Designing a nanobody against an elongation factor C-terminal domain

A surface that mixes acidic loops with aromatic and aliphatic side chains asks a binder to do two things at once: cover nonpolar atoms, and supply partners for the polar groups that lose their water. Such a site is found on the translation elongation factor EFTu/EF1A C-terminal domain-containing protein from Bacteroidota, the target here. All structures and outcomes below are computed, and none has been checked by experiment.

The target sequence, which may be a single domain of the protein, is: MNSDFLIVKAKFTLYPTDEGGRKTPIVSGYRPDHVFEYKENSDDLIMAYVGDVNFEGQESLSPGESVMATIRFLRHGDIERFMQIGRVWWIHEARNRIGEAEIITI

The starting nanobody is: QVQLQESGGGLVEAGGSLRLSCLGSGLILRFVSVGWFRQAPGKEREFVASIRTNLSNTNYADSVKGRFTISRDNAKNTVYLQMSSLKPEDTAVYYCAGKRFLEYSVWGQGTQVTVSS

Folding the sequences together gives this model.
């Protein structure tokens, strides 16, 4: 029935390096921190979720680029409450917000 | 979902100062950048300044460097443009805009700044 994963198709975007993004490209299978909520009026995240990001039609993604991706989230915590088409969330490496994503298909 | 509202425009004499505010109805911090743009009558909208919402990085158009300062107050969900040493050529409607997915895509209604000589 349900797997150990929640799977979505999303538009995945890395910020340009000069806007605080990464300095180097990533490759398919990338496993950032996924952040859906922050504490009110702050940059303090509430929880980071785990999921690998698998690009469609390409192996790498450079800062300042977008790609359609399949993302496999581990079923953990209340992650299901964010699973809506159009939901936007943020991509982190530790405290550094380096990108954003939007659910296209569930 | 996020709407932006500018305020603080008005009439000011050359050499004067004004402070513009850009208030978000939602989490302005979630834009990668917030920018100020301006449009004078008969001209194209032009970039003025921008600030990254989770970093301290700022950018300015050459025409305003040293005279304008962009800043943010996350607790008030507000971005400011402090304008000093104003010149008649600074007369324009000033817009704030939020950058998402590599584009400035959410725009305020604008506030008029008029600098008399």
């Amino acid at each position: 029935m349900n797997s150990d994963f929640l799977i979505v198709k999303a538009k995945f975007t890395l910020y340009p390096t000069d806007e605080g993004g990464r300095k180097t490209p990533i490759v398919s299978g990338y496993r950032p921190d996924h952040v859906f909520e922050y504490k009110e009026n702050s940059d303090d995240l509430i929880m980071a979720y785990v999921g690998d990001v698998n690009f469609e039609g390409q192996e790498s993604l450079s800062p300042g680029e977008s790609v359609m991706a399949t993302i496999r989230f581990l079923r953990h915590g209340d992650i299901e409450r964010f699973m809506q088409i159009g939901r936007v969330w943020w991509i982190h490496e530790a405290r550094n917000r380096i990108g954003e994503a939007e659910i296209i298909t569930i | 979902q996020v709407q932006l509202q500018e305020s603080g425009g008005g009439l000011v004499e050359a050499g004067g100062s004004l402070r513009l505010s850009c208030l978000g109805s939602g989490l302005i911090l979630r834009f990668v950048s917030v920018g100020w743009f301006r449009q004078a009558p008969g001209k194209e909208r032009e970039f003025v300044a921008s600030i990254r919402t989770n970093l301290s990085n700022t950018n300015y158009a050459d025409s305003v460097k040293g005279r304008f300062t962009i800043s943010r107050d996350n607790a008030k969900n507000t971005v400011y443009l402090q304008m000093s040493s104003l010149k008649p050529e600074d007369t324009a409607v000033y817009y704030c805009a939020g950058k998402r997915f590599l584009e400035y895509s959410v725009w305020g209604q604008g506030t008029q700044v008029t600098v008399s000589s």

Residues are numbered sequentially along each chain, without an antibody numbering scheme. The target's strands present T13, V88, W90, R97 and E100, and its loops present Y15, P16, E19, S42 and D43. Each variant is compared with the parent sequence, meaning the best design so far.

The first variant combines V32M in CDR1, L55I in CDR2 and R100K in CDR3. In the parent, V32 rests against the target's Y15, while L55 and R100 only graze the target's G20 and E100. The variant is inferior by the score and is set aside. It cannot be placed reliably on the target, so the loss cannot be traced to any one of these conservative mutations.

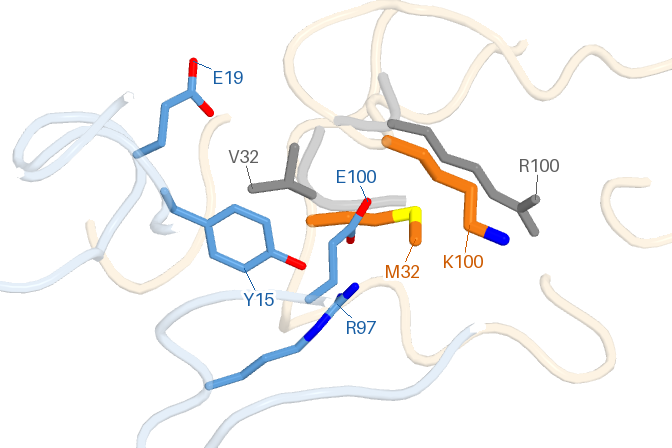
V32M and R100K are shown near the target's Y15, E19, R97 and E100, with old side chains in gray, new ones in orange and target residues in blue. Dashes in these pictures mark polar contacts in a single prediction; the discussion ignores those that don't recur across predictions.

K99H, R100G and F101M together alter CDR3. K99 forms a salt bridge with the target's E19, R100 is a marginal contact, and F101 lies across the target's T13, V88 and E100 to E102. The modelled interface deteriorates sharply, and the binding orientation becomes uncertain. A mostly neutral histidine would be a poor partner for E19, and glycine may loosen the loop, but these effects are not separated.

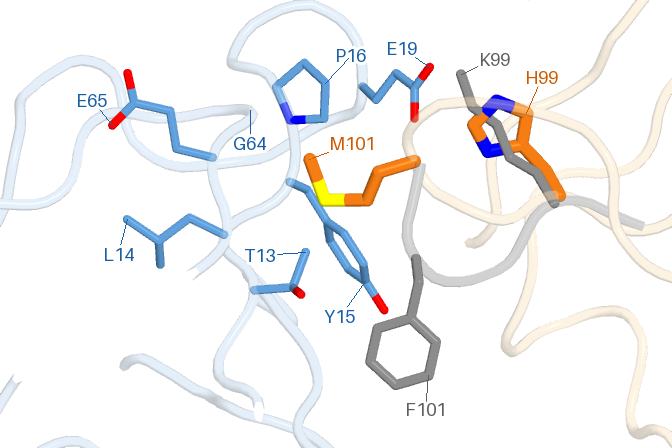
F101M and K99H are overlaid on the parent's pose near the target's T13, Y15, P16 and E19.

R30W replaces a CDR1 arginine that lies against the target's W90 and hydrogen bonds to the backbone of its S42. The mutation is predicted to be severely damaging, and no dependable binding geometry emerges. A rigid indole probably cannot match the reach of arginine, whose flexible stem carries a polar tip.

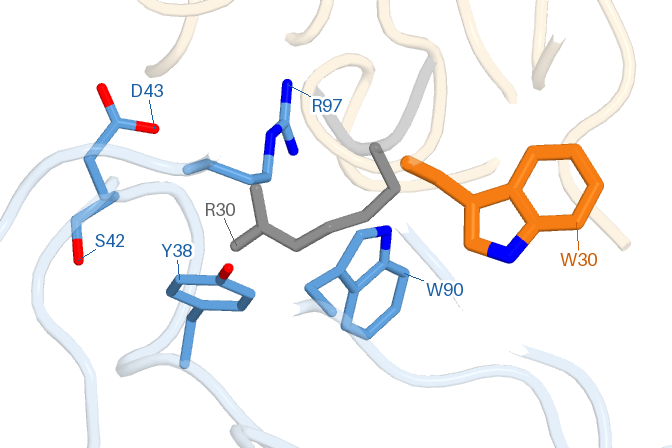
R30W is overlaid on the parent's pose among the target's Y38, S42, D43, W90 and R97.

R30F puts a smaller ring at the same position between the target's W90 and S42. This variant is predicted to bind much more weakly, again without a well-defined orientation. Phenylalanine has no side-chain donor at all. Both results suggest that an aromatic neighbor on the target is not reason enough to introduce a ring. R30 stays.

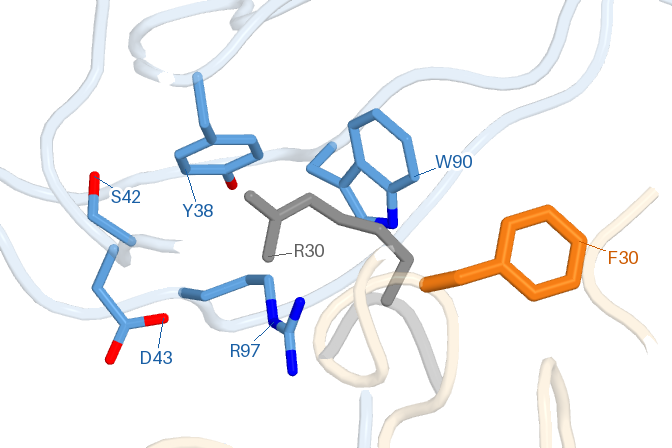
R30F is overlaid on the parent's pose beside the target's Y38, S42, D43 and W90.

F101A removes the CDR3 ring that covers the target's T13, V88 and E100 to E102. The modelled interface improves, and this variant becomes the parent sequence. The binder's A101 still touches T13 and E100, and its backbone now hydrogen bonds to the target's E100. The smaller side chain probably lets the main chain approach the strand, which seems to be worth more than the lost coverage.

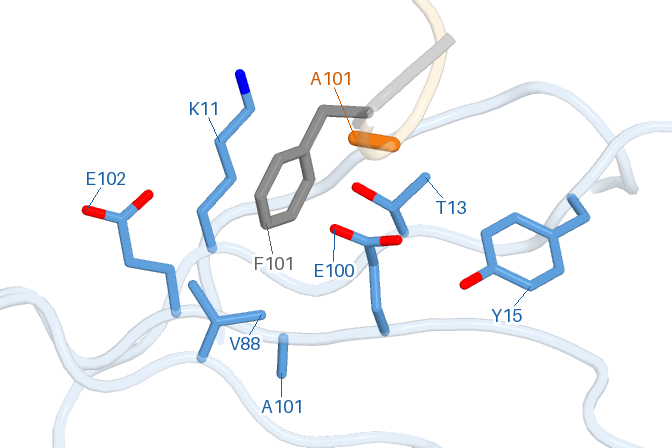
F101A is shown against the target's T13, V88, E100 and E102.

R52L changes CDR2. In the new parent, R52 leans on the target's E19 and hydrogen bonds to the backbones of E19 and R97, while sitting close to the positive charge of R97. The mutation is predicted to be tolerated, with no real gain, and is not adopted. Leucine keeps the E19 contact but makes neither hydrogen bond, and the binder's K99 loses its packing against E19. Relief of charge repulsion may roughly offset these losses.

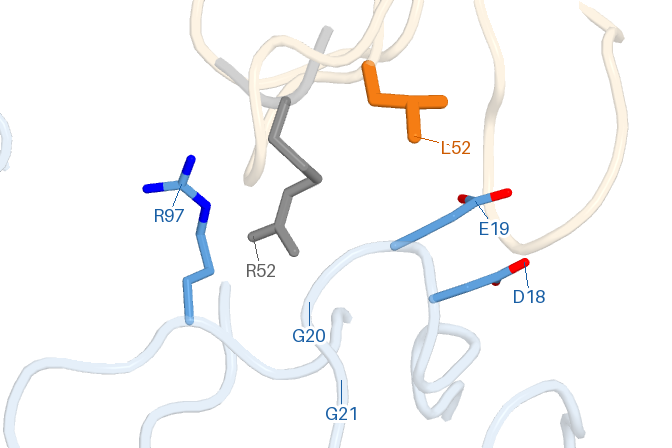
R52L is shown beside the target's D18, E19, G20 and R97.

L29R introduces a charge into CDR1, where leucine contacts the target's S42 and hydrogen bonds through its backbone to the target's R97. It is predicted to destabilize the complex greatly, so L29 is retained. Arginine keeps the backbone bond and forms a salt bridge with the target's D43, but no longer rests on S42. An exposed ion pair may be poor compensation for that close contact.

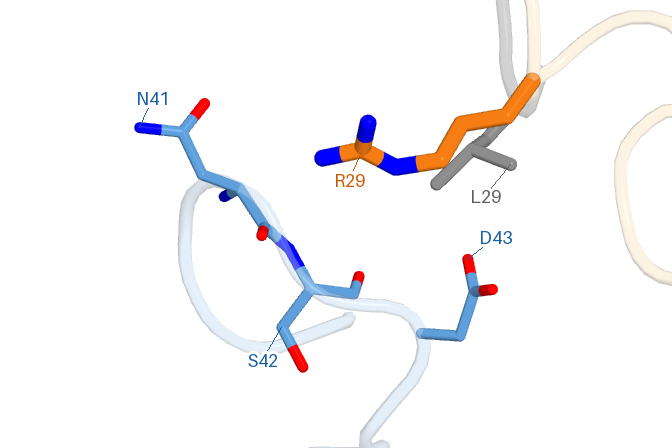
L29R is shown with the target's N41, S42 and D43.

R52H substitutes a short, largely uncharged side chain for the arginine that bridges the target's E19 and R97. The score is essentially unchanged, and the parent stands. Like leucine, histidine touches E19 without the hydrogen bonds, which suggests that these bonds are dispensable when the charge is removed with them.

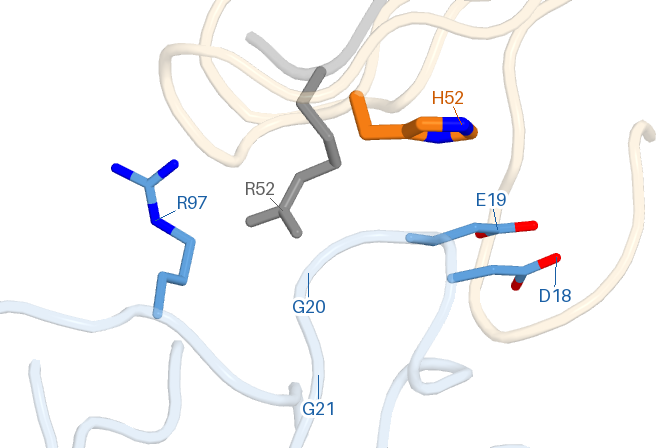
R52H is shown near the target's D18, E19, G20 and R97.

L27N puts an amide in place of the CDR1 leucine that lies against the target's N41. The variant is predicted to bind more weakly and is dropped. Asparagine hardly reaches N41, and the nanobody shifts, losing the packing of K99 on the target's E19 and of L102 on its E65. L27 may therefore help position the whole binder, including CDR3.

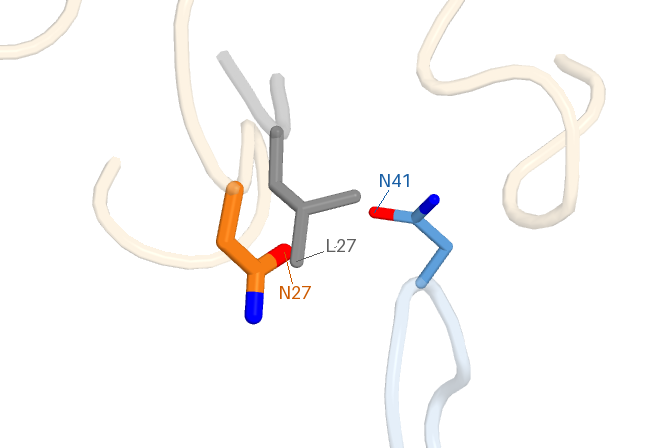
L27N is shown next to the target's N41.

L102T shortens a CDR3 leucine that nestles among the target's T13, P16, G64 and E65. This is predicted to be highly damaging, and the model no longer settles on a trustworthy arrangement. Threonine is smaller and more polar, so it probably leaves this patch poorly filled.

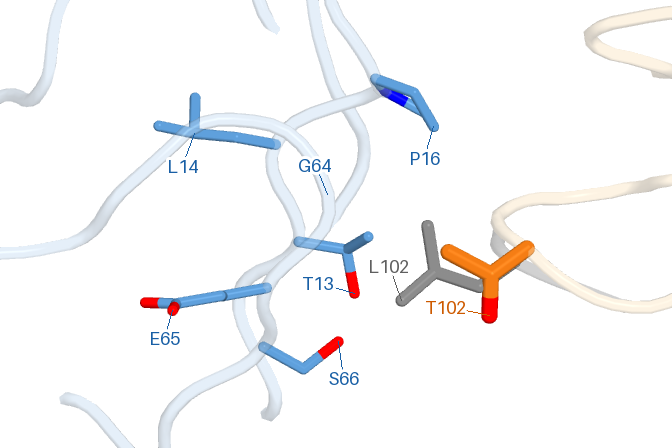
L102T is overlaid on the parent's pose among the target's T13, P16, G64 and E65.

The next variant carries L27V, R52K and L102P, changing the residues that meet the target's N41, its E19 and R97, and its patch around P16. It is far inferior by the score, and its placement is unreliable. Proline both removes the leucine side chain and constrains the backbone, making it a plausible cause, although the other mutations may contribute.

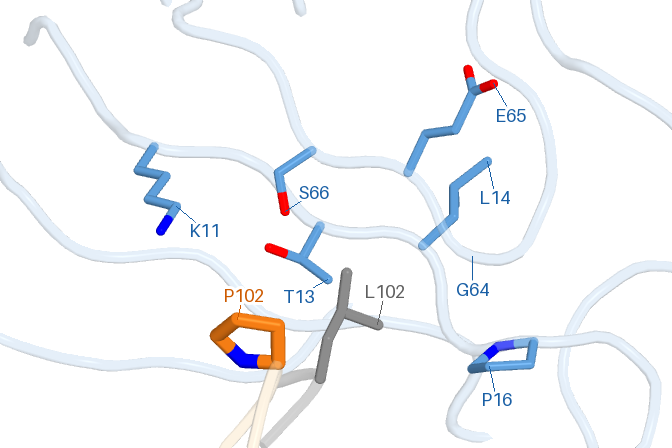
L102P is overlaid on the parent's pose near the target's T13, P16, G64 and E65.

L29Y, R52K and N54D are then combined. L29 contacts the target's S42, R52 bonds to the backbones of its E19 and R97, and N54 lightly brushes its D43 and R97. The modelled interface deteriorates markedly, leaving no credible geometry to inspect. A bulky ring by S42 or an acid near D43 could be unfavorable, but neither is tested alone.

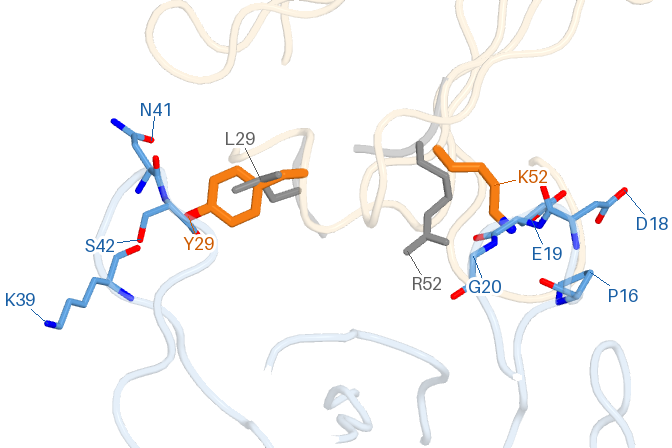
R52K and L29Y are overlaid on the parent's pose near the target's D18, E19, N41 and S42.

R30K is accompanied by L55R and N57T in CDR2. In this parent R30 rests on the target's W90, while L55 and N57 skim its D18 to G20 loop. The combination is predicted to destabilize the complex strongly. Lysine hydrogen bonds to the S42 backbone but lacks the W90 contact, and neither new CDR2 residue engages the target consistently. Positive charge alone may be insufficient at position 30, though the CDR2 mutations prevent a firm conclusion.

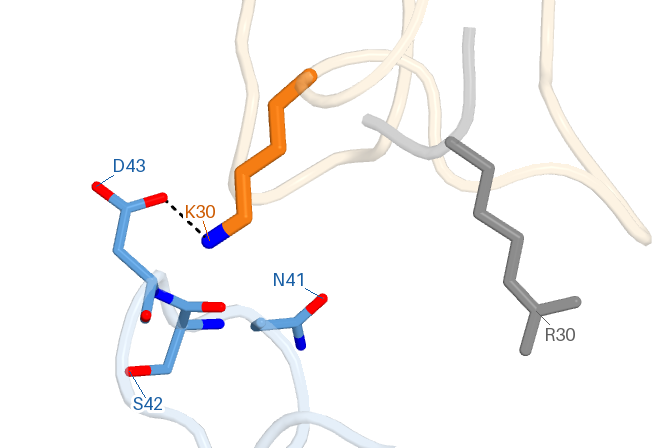
R30K is shown by the target's N41, S42 and D43, with the parent overlaid on the variant's pose.

L29S, R52L and A101G each shrink a side chain, at the contacts with the target's S42, with its E19 and R97, and with its T13 and E100. The variant is predicted to bind far more weakly. Positions 29 and 101 keep their backbone hydrogen bonds but lose their packing, L52 still touches E19, and the nanobody moves. Since R52L alone is neutral, suspicion falls on the other two mutations or on the combination.

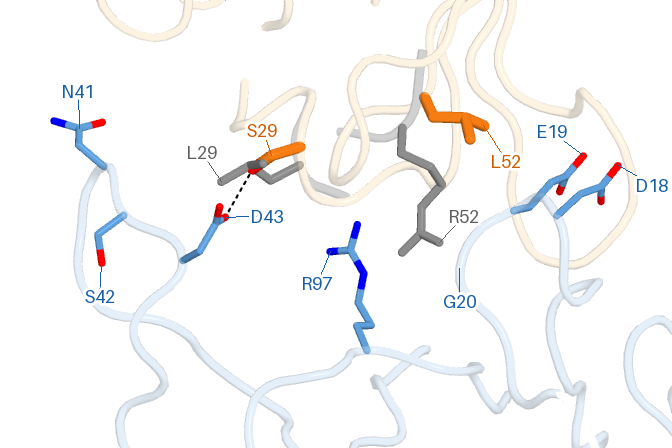
R52L and L29S are shown with the target's E19, S42, D43 and R97.

R52I places a beta-branched hydrocarbon where arginine bonds to the target's E19 and R97 backbones. It is predicted to be advantageous and joins F101A in the parent sequence. Isoleucine lies against E19, while the binder's N54 gains a hydrogen bond to the R97 backbone and L55 settles onto the target's G20. Leucine and histidine also remove the repulsion with R97 yet bring no gain, so the likely difference is isoleucine's shape, which may seat CDR2 better.

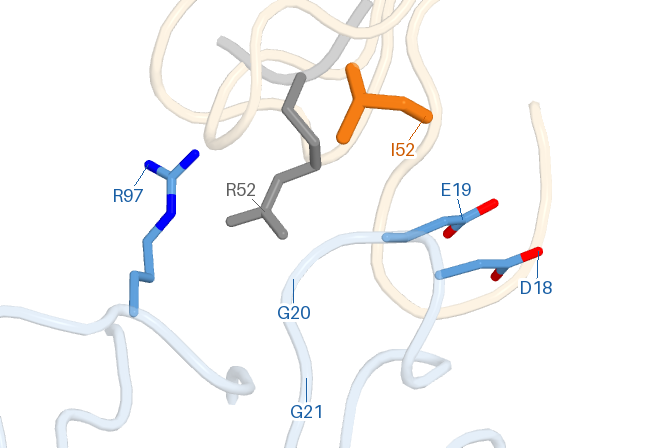
R52I is shown against the target's D18, E19, G20 and R97.

L29R, V32Y and S33N together remodel CDR1. In the parent, L29 rests on the target's S42, V32 touches its Y15 and E19, and S33 has no lasting contact. The variant is superior by the score, and all three mutations are kept. R29 bonds to the backbones of the target's N41 and R97 and pairs with D43, this time while staying against S42. Y32 covers Y15 and E19, and N33 hydrogen bonds to E19, although the binder's A101 loses its packing on T13 and E100. L29R alone is damaging in an earlier parent, so its effect probably depends on the accompanying mutations or on I52. No single mutation can take the credit.

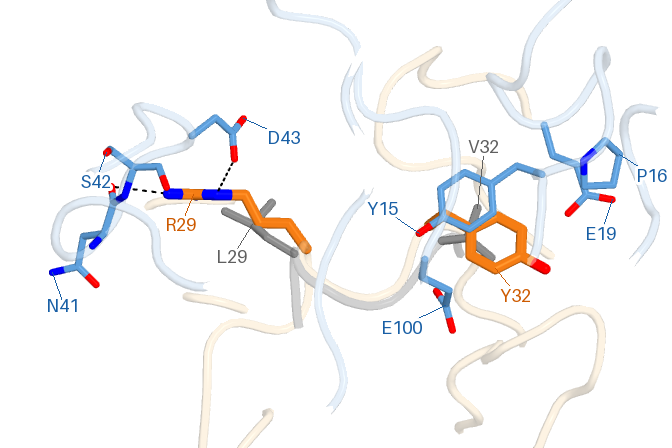
L29R and V32Y are shown with the target's Y15, E19, N41, S42 and D43.

The best design overall thus carries L29R, V32Y, S33N, R52I and F101A. Its interface is modelled with confidence, and it is predicted to bind much more tightly than the starting nanobody.

Its sequence is: QVQLQESGGGLVEAGGSLRLSCLGSGLIRRFYNVGWFRQAPGKEREFVASIITNLSNTNYADSVKGRFTISRDNAKNTVYLQMSSLKPEDTAVYYCAGKRALEYSVWGQGTQVTVSS

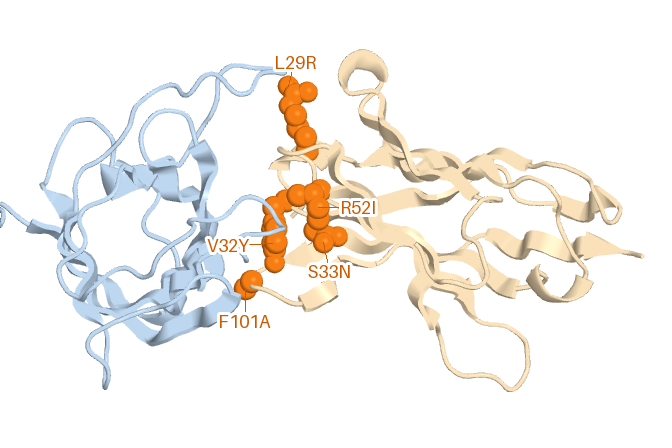
The whole final complex is shown with the target in pale blue, the binder in pale orange and the mutated side chains as orange spheres.

The predictions favor a binder that surrounds the target's acidic groups with polar partners and holds nonpolar side chains against the neighboring surface. In CDR1, they favor leucine at 27 against the target's N41, and arginine at 30, which in the final model reaches its Y38, W90, S42 and D43. Arginine at 29 is supported only in the company of Y32, N33 and I52. The target's E19 is enclosed by those three residues and the positively charged K99, with isoleucine the preferred shape at 52. In CDR3, the models favor a small alanine at 101, whose backbone bonds to the target's E100 while the binder's R100 pairs with the same acid, and leucine at 102 to fill the patch by T13 and P16.

The predictions disfavor aromatic rings at 30, a return to phenylalanine at 101, and short polar replacements for the leucines at 27 and 102. They also caution against adding a salt bridge at the expense of close packing.